An arginine on a helix of ribosomal protein bL9 from Nitrosococcus oceani marked this site, meeting both an aspartate and a phenylalanine of the starting antibody Fv. All structures and effects described here were computed from a model and have not been verified by measurement.

Target sequence: MEVILLEQVVNLGKLGDKVAVKSGYARNYLIPQGRAVSATKENEAHFESRKAELEKAAGDKVAVAERCKQALADLGSVTIPAKAGTEGKLFGSVGAADIAEALTKAGVEIGKKEVRLPEGALRQVGEYELVIHLHPTVEAPIKVVVTGEEE

Starting design: VH: QVQLVQSGAEVKKPGASVKVSCKASGYNFDIFLIHWVRQAPGQGLEWMGRIILFNGETKYAPRLQDRVTMTRDTSTSTVYMELSSLRSEDTAVYYCARGLIGLYLGRGSLDYWGQGTTVTVSS VL: DVVMTQSPLSLPVTLGQPASISCKSSQSLLDDDGDSLLNWFQQRPGQSPRRLIYKASKRDSGVPDRFSGSGSGTDFTLKISRVEAEDVGVYYCMQSLQEPYTFGQGTRLEIK

This is the structural model for those sequences.
Amino acid sequence: MEVILLEQVVNLGKLGDKVAVKSGYARNYLIPQGRAVSATKENEAHFESRKAELEKAAGDKVAVAERCKQALADLGSVTIPAKAGTEGKLFGSVGAADIAEALTKAGVEIGKKEVRLPEGALRQVGEYELVIHLHPTVEAPIKVVVTGEEE
Amino acid sequence: QVQLVQSGAEVKKPGASVKVSCKASGYNFDIFLIHWVRQAPGQGLEWMGRIILFNGETKYAPRLQDRVTMTRDTSTSTVYMELSSLRSEDTAVYYCARGLIGLYLGRGSLDYWGQGTTVTVSS
Amino acid sequence: DVVMTQSPLSLPVTLGQPASISCKSSQSLLDDDGDSLLNWFQQRPGQSPRRLIYKASKRDSGVPDRFSGSGSGTDFTLKISRVEAEDVGVYYCMQSLQEPYTFGQGTRLEIK
Repeated sequence: MEVILLEQVVNLGKLGDKVAVKSGYARNYLIPQGRAVSATKENEAHFESRKAELEKAAGDKVAVAERCKQALADLGSVTIPAKAGTEGKLFGSVGAADIAEALTKAGVEIGKKEVRLPEGALRQVGEYELVIHLHPTVEAPIKVVVTGEEE
Repeated sequence: QVQLVQSGAEVKKPGASVKVSCKASGYNFDIFLIHWVRQAPGQGLEWMGRIILFNGETKYAPRLQDRVTMTRDTSTSTVYMELSSLRSEDTAVYYCARGLIGLYLGRGSLDYWGQGTTVTVSS
Repeated sequence: DVVMTQSPLSLPVTLGQPASISCKSSQSLLDDDGDSLLNWFQQRPGQSPRRLIYKASKRDSGVPDRFSGSGSGTDFTLKISRVEAEDVGVYYCMQSLQEPYTFGQGTRLEIK
């Protein structure tokens, strides 16, 4: 199935590219999310008539992501108190949702989908260097400090 | 400390325009949004729209889209809301309120509010 | 537009007793992360609104723990475990899933 991309899609192409993809990926992911349209003659003509507007919108998304990256850099770190036993092992864990909520409370709204935990939830007190995925072309480092809960 | 300080009360005649200002302090103006919400006497709250402060992008409530304009001046950390073709039903208190920037604007919206600006539209 | 319906619209309460306010949306408020984008505001007499609760159940900084929010999707509740004199005012729910943001009609809380 051929589609026209309405934005940059990592490992697939850039705004305006006509690409061939599996029909399930197009119908269940790209098109419903507004990231592509089917490559009909009608949609090709419509894309060309709106090209400048779509290019501006794509640039605006990157600019928002770069602003979030700068705000995360200014923040530097976030501290998450958690209940821990002996030797710093947490009773539970600190996951992507907990990190996203801590960052949001600190003034930078981040969803759990943007928090990358390649080795899973955090289960020890300590300092972690994490990556926030803001856009296919924008990633931001952040330090997360998990502390033992104090009363 | 986060503060949103609005301009003073206005009295207008039907058909006129009003421009309300909202000056922000105590935070980095460029990484936030400003929303406008109004409240007619004895009534509830109505969202009017918002402006993204770093690029000036606006979204307005459809009921007001033809009459409302929001602008910002980053050098003075000030947002303006202008409502034109005023009617008596536009008599209300007008509030500015802050939103967080992020990939999903609705998750951190309206966390700090201005003191309100009373606009009275009468003959 | 998403319609927000509050009940009751008037809520007289005896000091020290619990209070409960319902808010229902005309459609689901779940976002992509599974959070319900439902907010609760308090407006004391003569004052600006103040956010109490966001994401249906998250309490803002400085909000007393006697305030709690619950619910998901379309049905939400704000509870005050023990009403104090300072809780007098109007309470609004607001959805922030999609623009235009929309408020409930408000619930006026009064001390009997």

Numbering is sequential along each chain, and binder residues are marked VH or VL.

## Candidate 1: VH 31 and 103

VH I31Y/L103V was predicted to be favorable. In CDR-H1, isoleucine had touched only target A71, whereas tyrosine lay against R67, Q70, A71 and D74 and hydrogen-bonded to D74. In CDR-H3, valine kept leucine's contacts with target E114 and L134. VH I101 also gained contact with target R67, and CDR-L1 made new contacts with target G111 and K113. The tyrosine's reach plausibly helped, though this comparison could not divide the credit. Both mutations entered the working design.

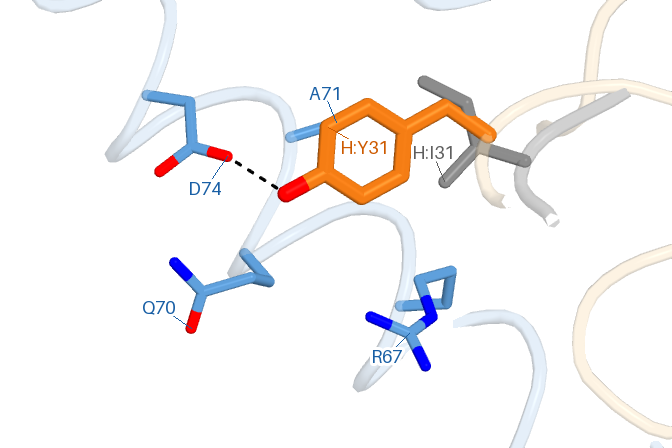
VH I31Y beside target R67, Q70, A71 and D74, with the old side chain gray, the new one orange and target residues blue. The close-ups each come from a single predicted structure, whose polar contacts are dashed; the text goes by what most predictions agree on, which may be fewer bonds.

## Candidate 2: VH 32 and VL 32

With VH F32E/VL D32S, predicted binding went down sharply. The CDR-H1 phenylalanine had only grazed target G107, while the CDR-L1 aspartate had made a backbone hydrogen bond to target K113. The variant could not be placed reliably, so the cause stayed unresolved, and neither mutation was kept.

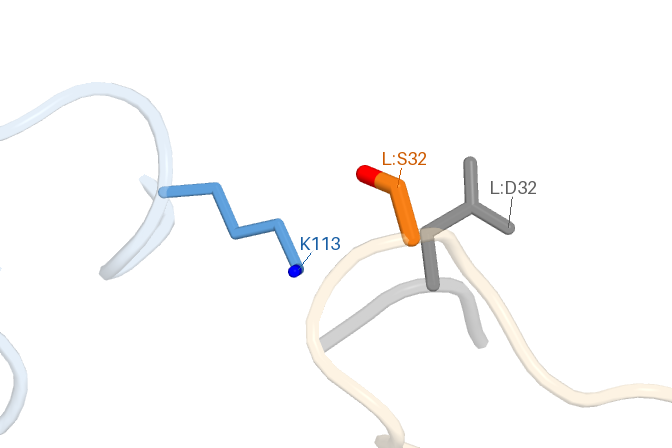
VL D32S beside target K113.

## Candidate 3: VH 103

The VH V103L variant's engagement with the target likely faded. Restored leucine still met target E114 and L134 and added A65, but VH I101 lost contact with target V64. The longer side chain may have nudged the rest of the loop out of place. This reversal supported a contribution from valine itself, which stayed.

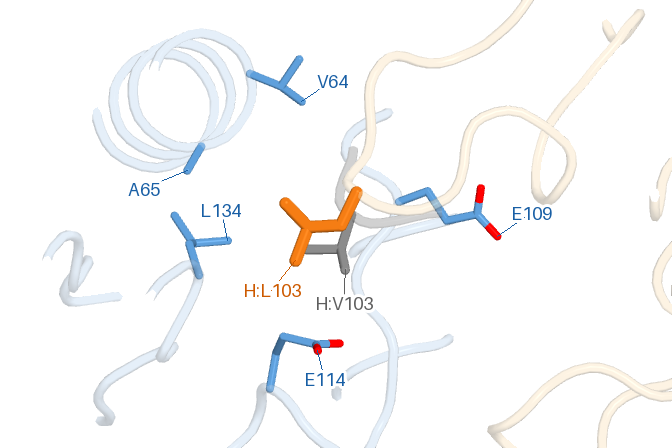
VH V103L among target V64, A65, E109, E114 and L134.

## Candidate 4: VH 57

VH E57N was favorable in the model. The CDR-H2 glutamate had formed a salt bridge with target K56 but sat near the negative charge of D60. Asparagine gave up that bridge and hydrogen-bonded to D60, while VH R107 gained a salt bridge with target E109. Relief of repulsion probably outweighed the lost pairing, and the mutation joined the working design.

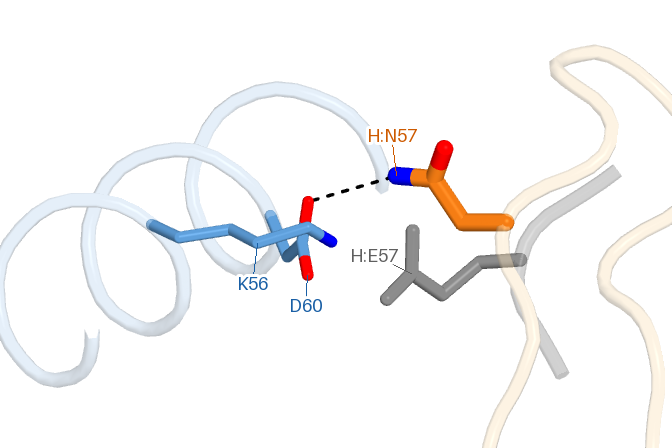
VH E57N beside target K56 and D60.

## Candidate 5: VH 52

With VH I52L, predicted binding stayed about level. Either isomer at this CDR-H2 position merely brushed target V64, so moving the branch point presumably had little to act on. Isoleucine was retained.

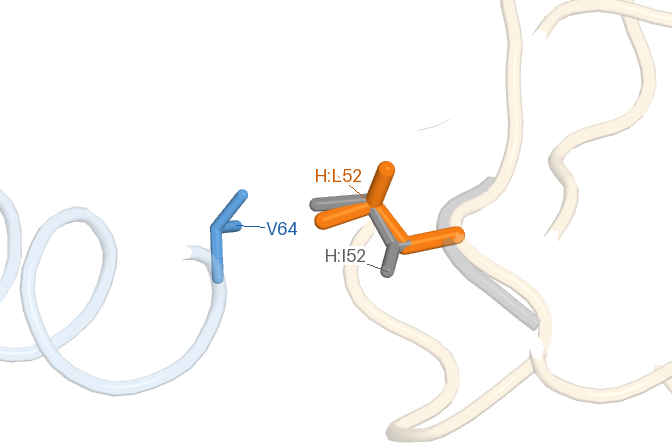
VH I52L near target V64.

## Candidate 6: VH 101 and VL 33

The VH I101T/VL D33Y variant's engagement likely weakened greatly. VH I101 had rested on target V64, R67 and C68, with a main-chain hydrogen bond to E109. VL D33 had lain against target G111 and K112 and hydrogen-bonded to the backbone of K112 and K113. Threonine offered less nonpolar surface and tyrosine much more bulk, but without a dependable bound structure neither could be blamed individually. Both were dropped.

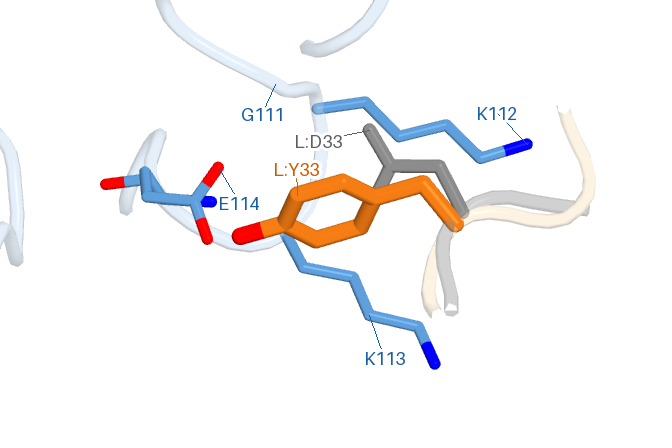
VL D33Y near target G111, K112, K113 and E114, with the variant laid onto the earlier design's pose.

## Candidate 7: VH 31 and 102

VH Y31S/G102K was predicted to be strongly unfavorable. Serine lost the tyrosine's broad helix contact and its bond to target D74, scarcely reaching R67. Where glycine had skimmed target V64, C68 and E109, lysine pressed against them, hydrogen-bonded to E109 and formed a salt bridge with E114. However, the binder shifted: VH L100 left target G107, and VH I101 left target R67 and C68, though it gained a backbone bond to E109. The new polar contacts apparently did not repay the lost packing, and the working design stood.

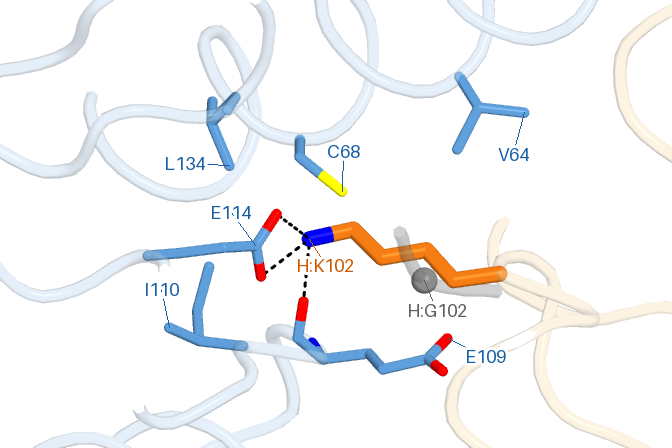
VH G102K among target V64, C68, E109 and E114, with the old binder laid onto the new pose.

## Candidate 8: VH 100 and VL 33

With VH L100N/VL D33E, predicted binding went down. Asparagine kept leucine's contact with target G107 and bonded to the backbone of T104, but no longer touched E109. The VL glutamate preserved aspartate's hydrogen bonds and added packing against target K113, while remaining near the like-charged E114. VH R107 lost its salt bridges to target E109 and E114. Those losses may explain the decline, though neither mutation was isolated. The pair was set aside.

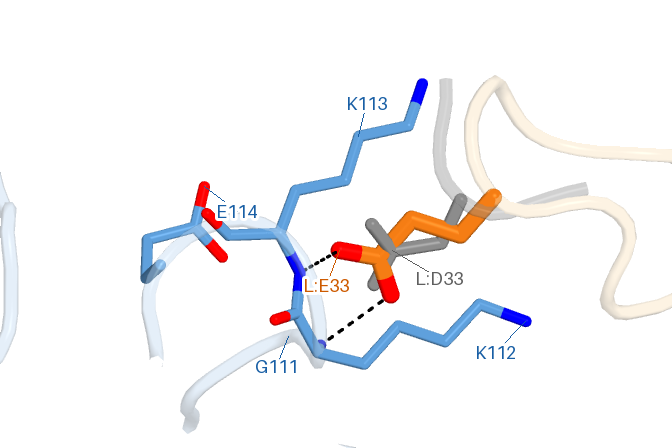
VL D33E beside target G111, K112, K113 and E114.

## Candidate 9: VH 102

The VH G102K variant's engagement likely diminished. Replacing the lightly contacting glycine, lysine again paired with target E114 and bonded to the backbone of E109. Its neighbors paid for this: VH I101 lost target C68 and its main-chain bond to E109, and VH V103 lost target L134. Glycine, which stayed, probably left the loop room to seat. The milder loss than in candidate 7 suggested that VH Y31S had added harm there.

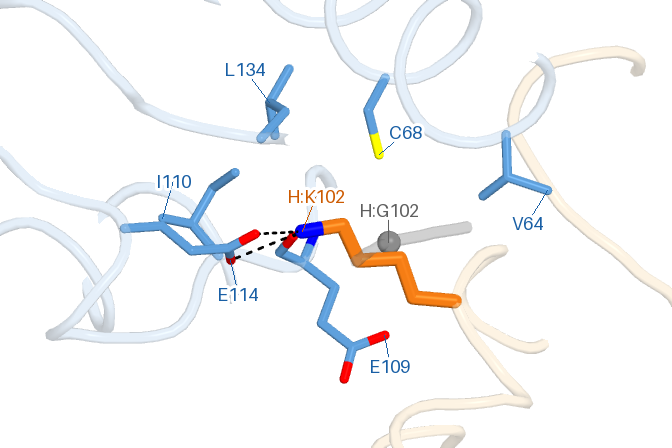
VH G102K among target V64, C68, E109, I110, E114 and L134.

## Candidate 10: VH 57

VH N57R had essentially no predicted effect. Arginine replaced the hydrogen bond to target D60 with a salt bridge and packed against D60 and K56, but brought positive charge close to K56. Attraction and repulsion may have offset each other. Asparagine remained.

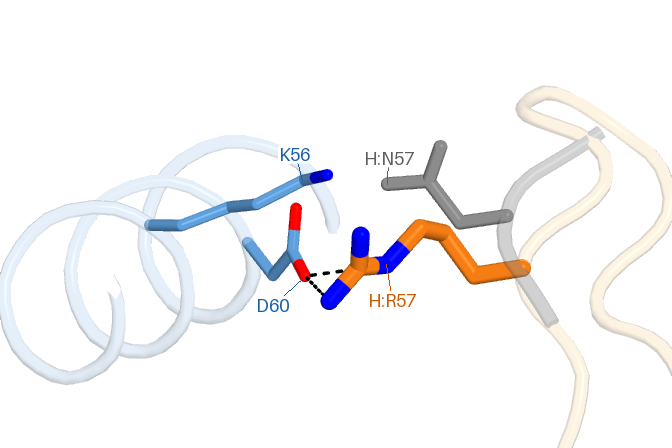
VH N57R beside target K56 and D60.

## Candidate 11: VH 100

With VH L100F, predicted binding fell steeply. The ring kept contact with target E109 but exchanged G107 for T104. Although VH L105 gained contact with target V64, VH R107 again lost its salt bridges to target E109 and E114. Since this also happened in the asparagine variant, leucine's size and shape may have supported the surrounding loop. Leucine was kept.

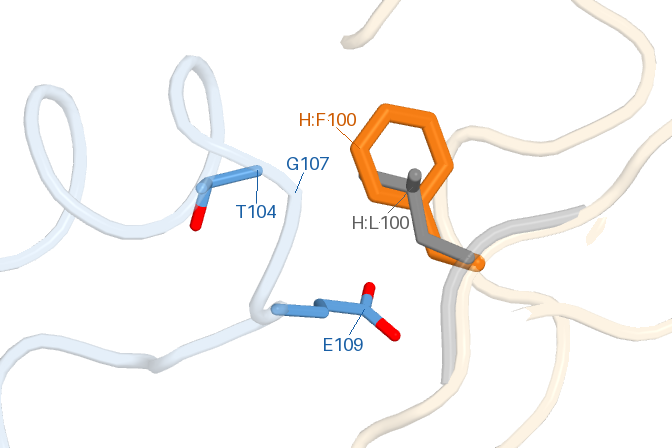
VH L100F beside target T104, G107 and E109.

## Candidate 12: VH 54 and 101

The VH F54E/I101F variant's engagement likely faded severely. VH F54 had covered target A63, V64 and R67, and VH I101 an overlapping patch of V64, R67 and C68. A charge or a bulkier ring could each have disturbed this largely nonpolar packing, but no trustworthy arrangement emerged to show which. Neither was adopted.

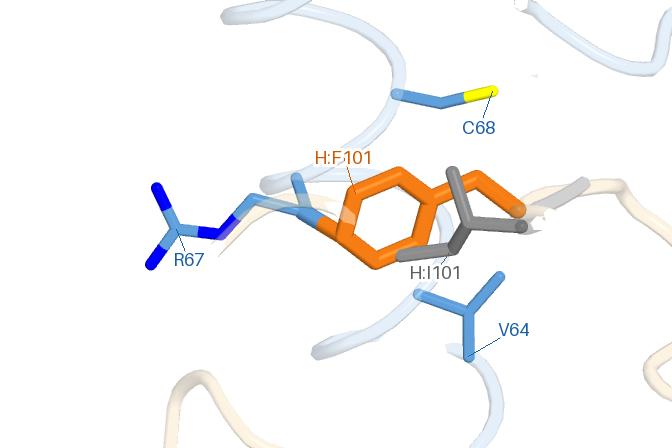
VH I101F beside target V64, R67 and C68.

## Candidate 13: VH 31 and 107

VH Y31F/R107E was computed to be highly unfavorable, and its placement on the target was uncertain. Phenylalanine lacked the hydroxyl for bonding to target D74, while glutamate reversed a charge that had paired with target E109 and E114. Repulsion from these acids was a plausible cause, but was not tested alone. The working design was unchanged.

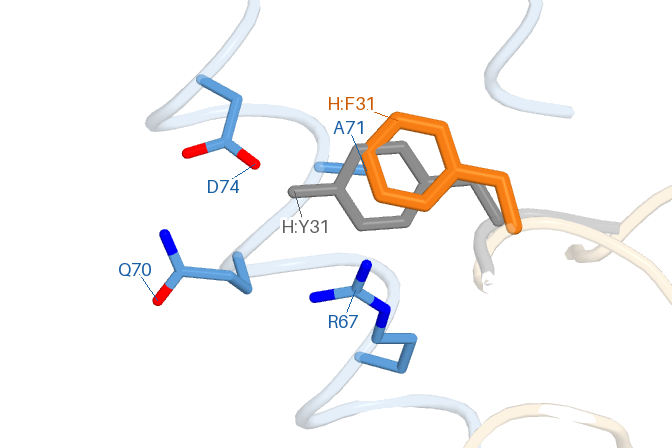
VH Y31F beside target R67, Q70, A71 and D74.

## Candidate 14: VH 30 and 104

With VH D30S/Y104S, expected binding stayed roughly put. VH S30 replaced the salt bridge to target R67 with a hydrogen bond, and VH S104, like the tyrosine, hardly met target E109. Neither the charge nor the ring appeared essential, but the pair was not carried forward.

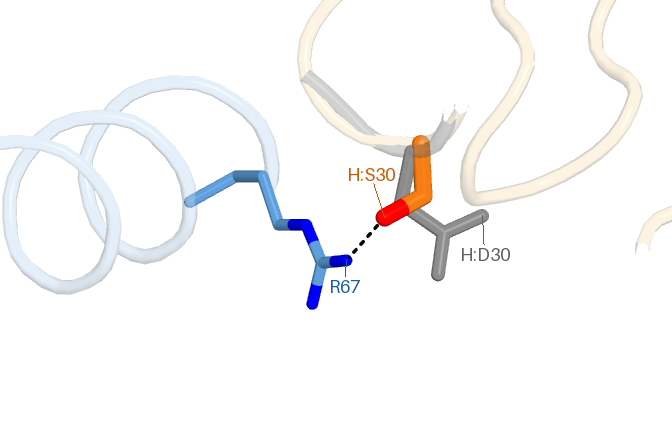
VH D30S beside target R67.

## Candidate 15: VH 101

The VH I101L variant's engagement likely intensified. Leucine kept isoleucine's contacts with target V64, R67 and C68 and the main-chain bond to E109. VH L100 gained contact with target T104, while VH R107 lost its salt bridge to target E109. A better fit was possible, but these contacts did not clearly explain the gain. The mutation was adopted.

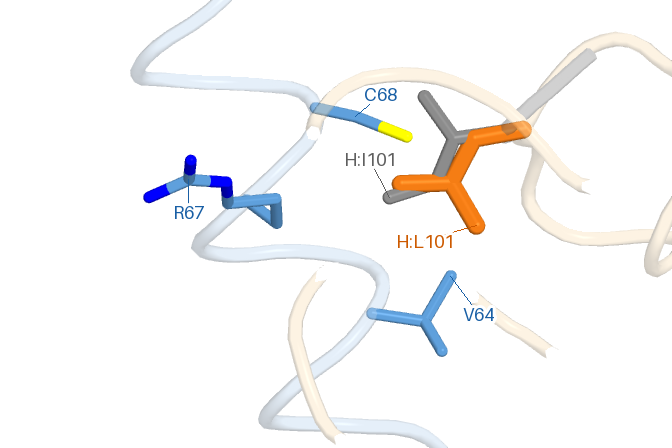
VH I101L beside target V64, R67 and C68.

## The resulting design

Candidate 15, carrying VH I31Y/E57N/I101L/L103V, was the best overall. It ranked far above the start, with moderate confidence in its predicted interface.

Final sequence: VH: QVQLVQSGAEVKKPGASVKVSCKASGYNFDYFLIHWVRQAPGQGLEWMGRIILFNGNTKYAPRLQDRVTMTRDTSTSTVYMELSSLRSEDTAVYYCARGLLGVYLGRGSLDYWGQGTTVTVSS VL: DVVMTQSPLSLPVTLGQPASISCKSSQSLLDDDGDSLLNWFQQRPGQSPRRLIYKASKRDSGVPDRFSGSGSGTDFTLKISRVEAEDVGVYYCMQSLQEPYTFGQGTRLEIK

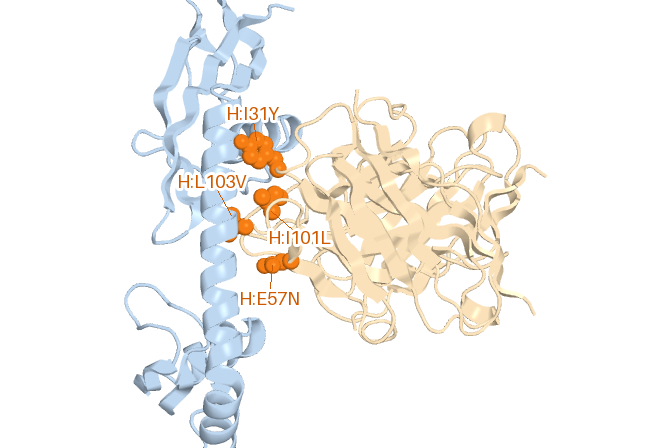
The whole final complex, with the target pale blue, the binder pale orange and side chains that differ from the start as orange spheres.

The predictions favored nonpolar cover over target V64, R67 and C68, supplied by VH F54 and L101, with VH Y31 reaching along the helix to target D74. In CDR-H3 they preferred leucine at VH 100 and 101, glycine at 102 and valine at 103, preserving the main-chain bond to target E109. Near target D60, asparagine or arginine at VH 57 did better than glutamate.

The modelled interface also included VH R107 and G108 at target E109, VL D32 and D33 along target G111 to K113, and VL Y54, K55 and K58 at target E101, although none was varied alone. VH 30, 52 and 104 tolerated the mutations tried. The predictions argued against an acid at VH 57 and possibly VH 107, and against extra bulk at VH 100, 102 or 103, where new contacts came at the expense of neighboring ones.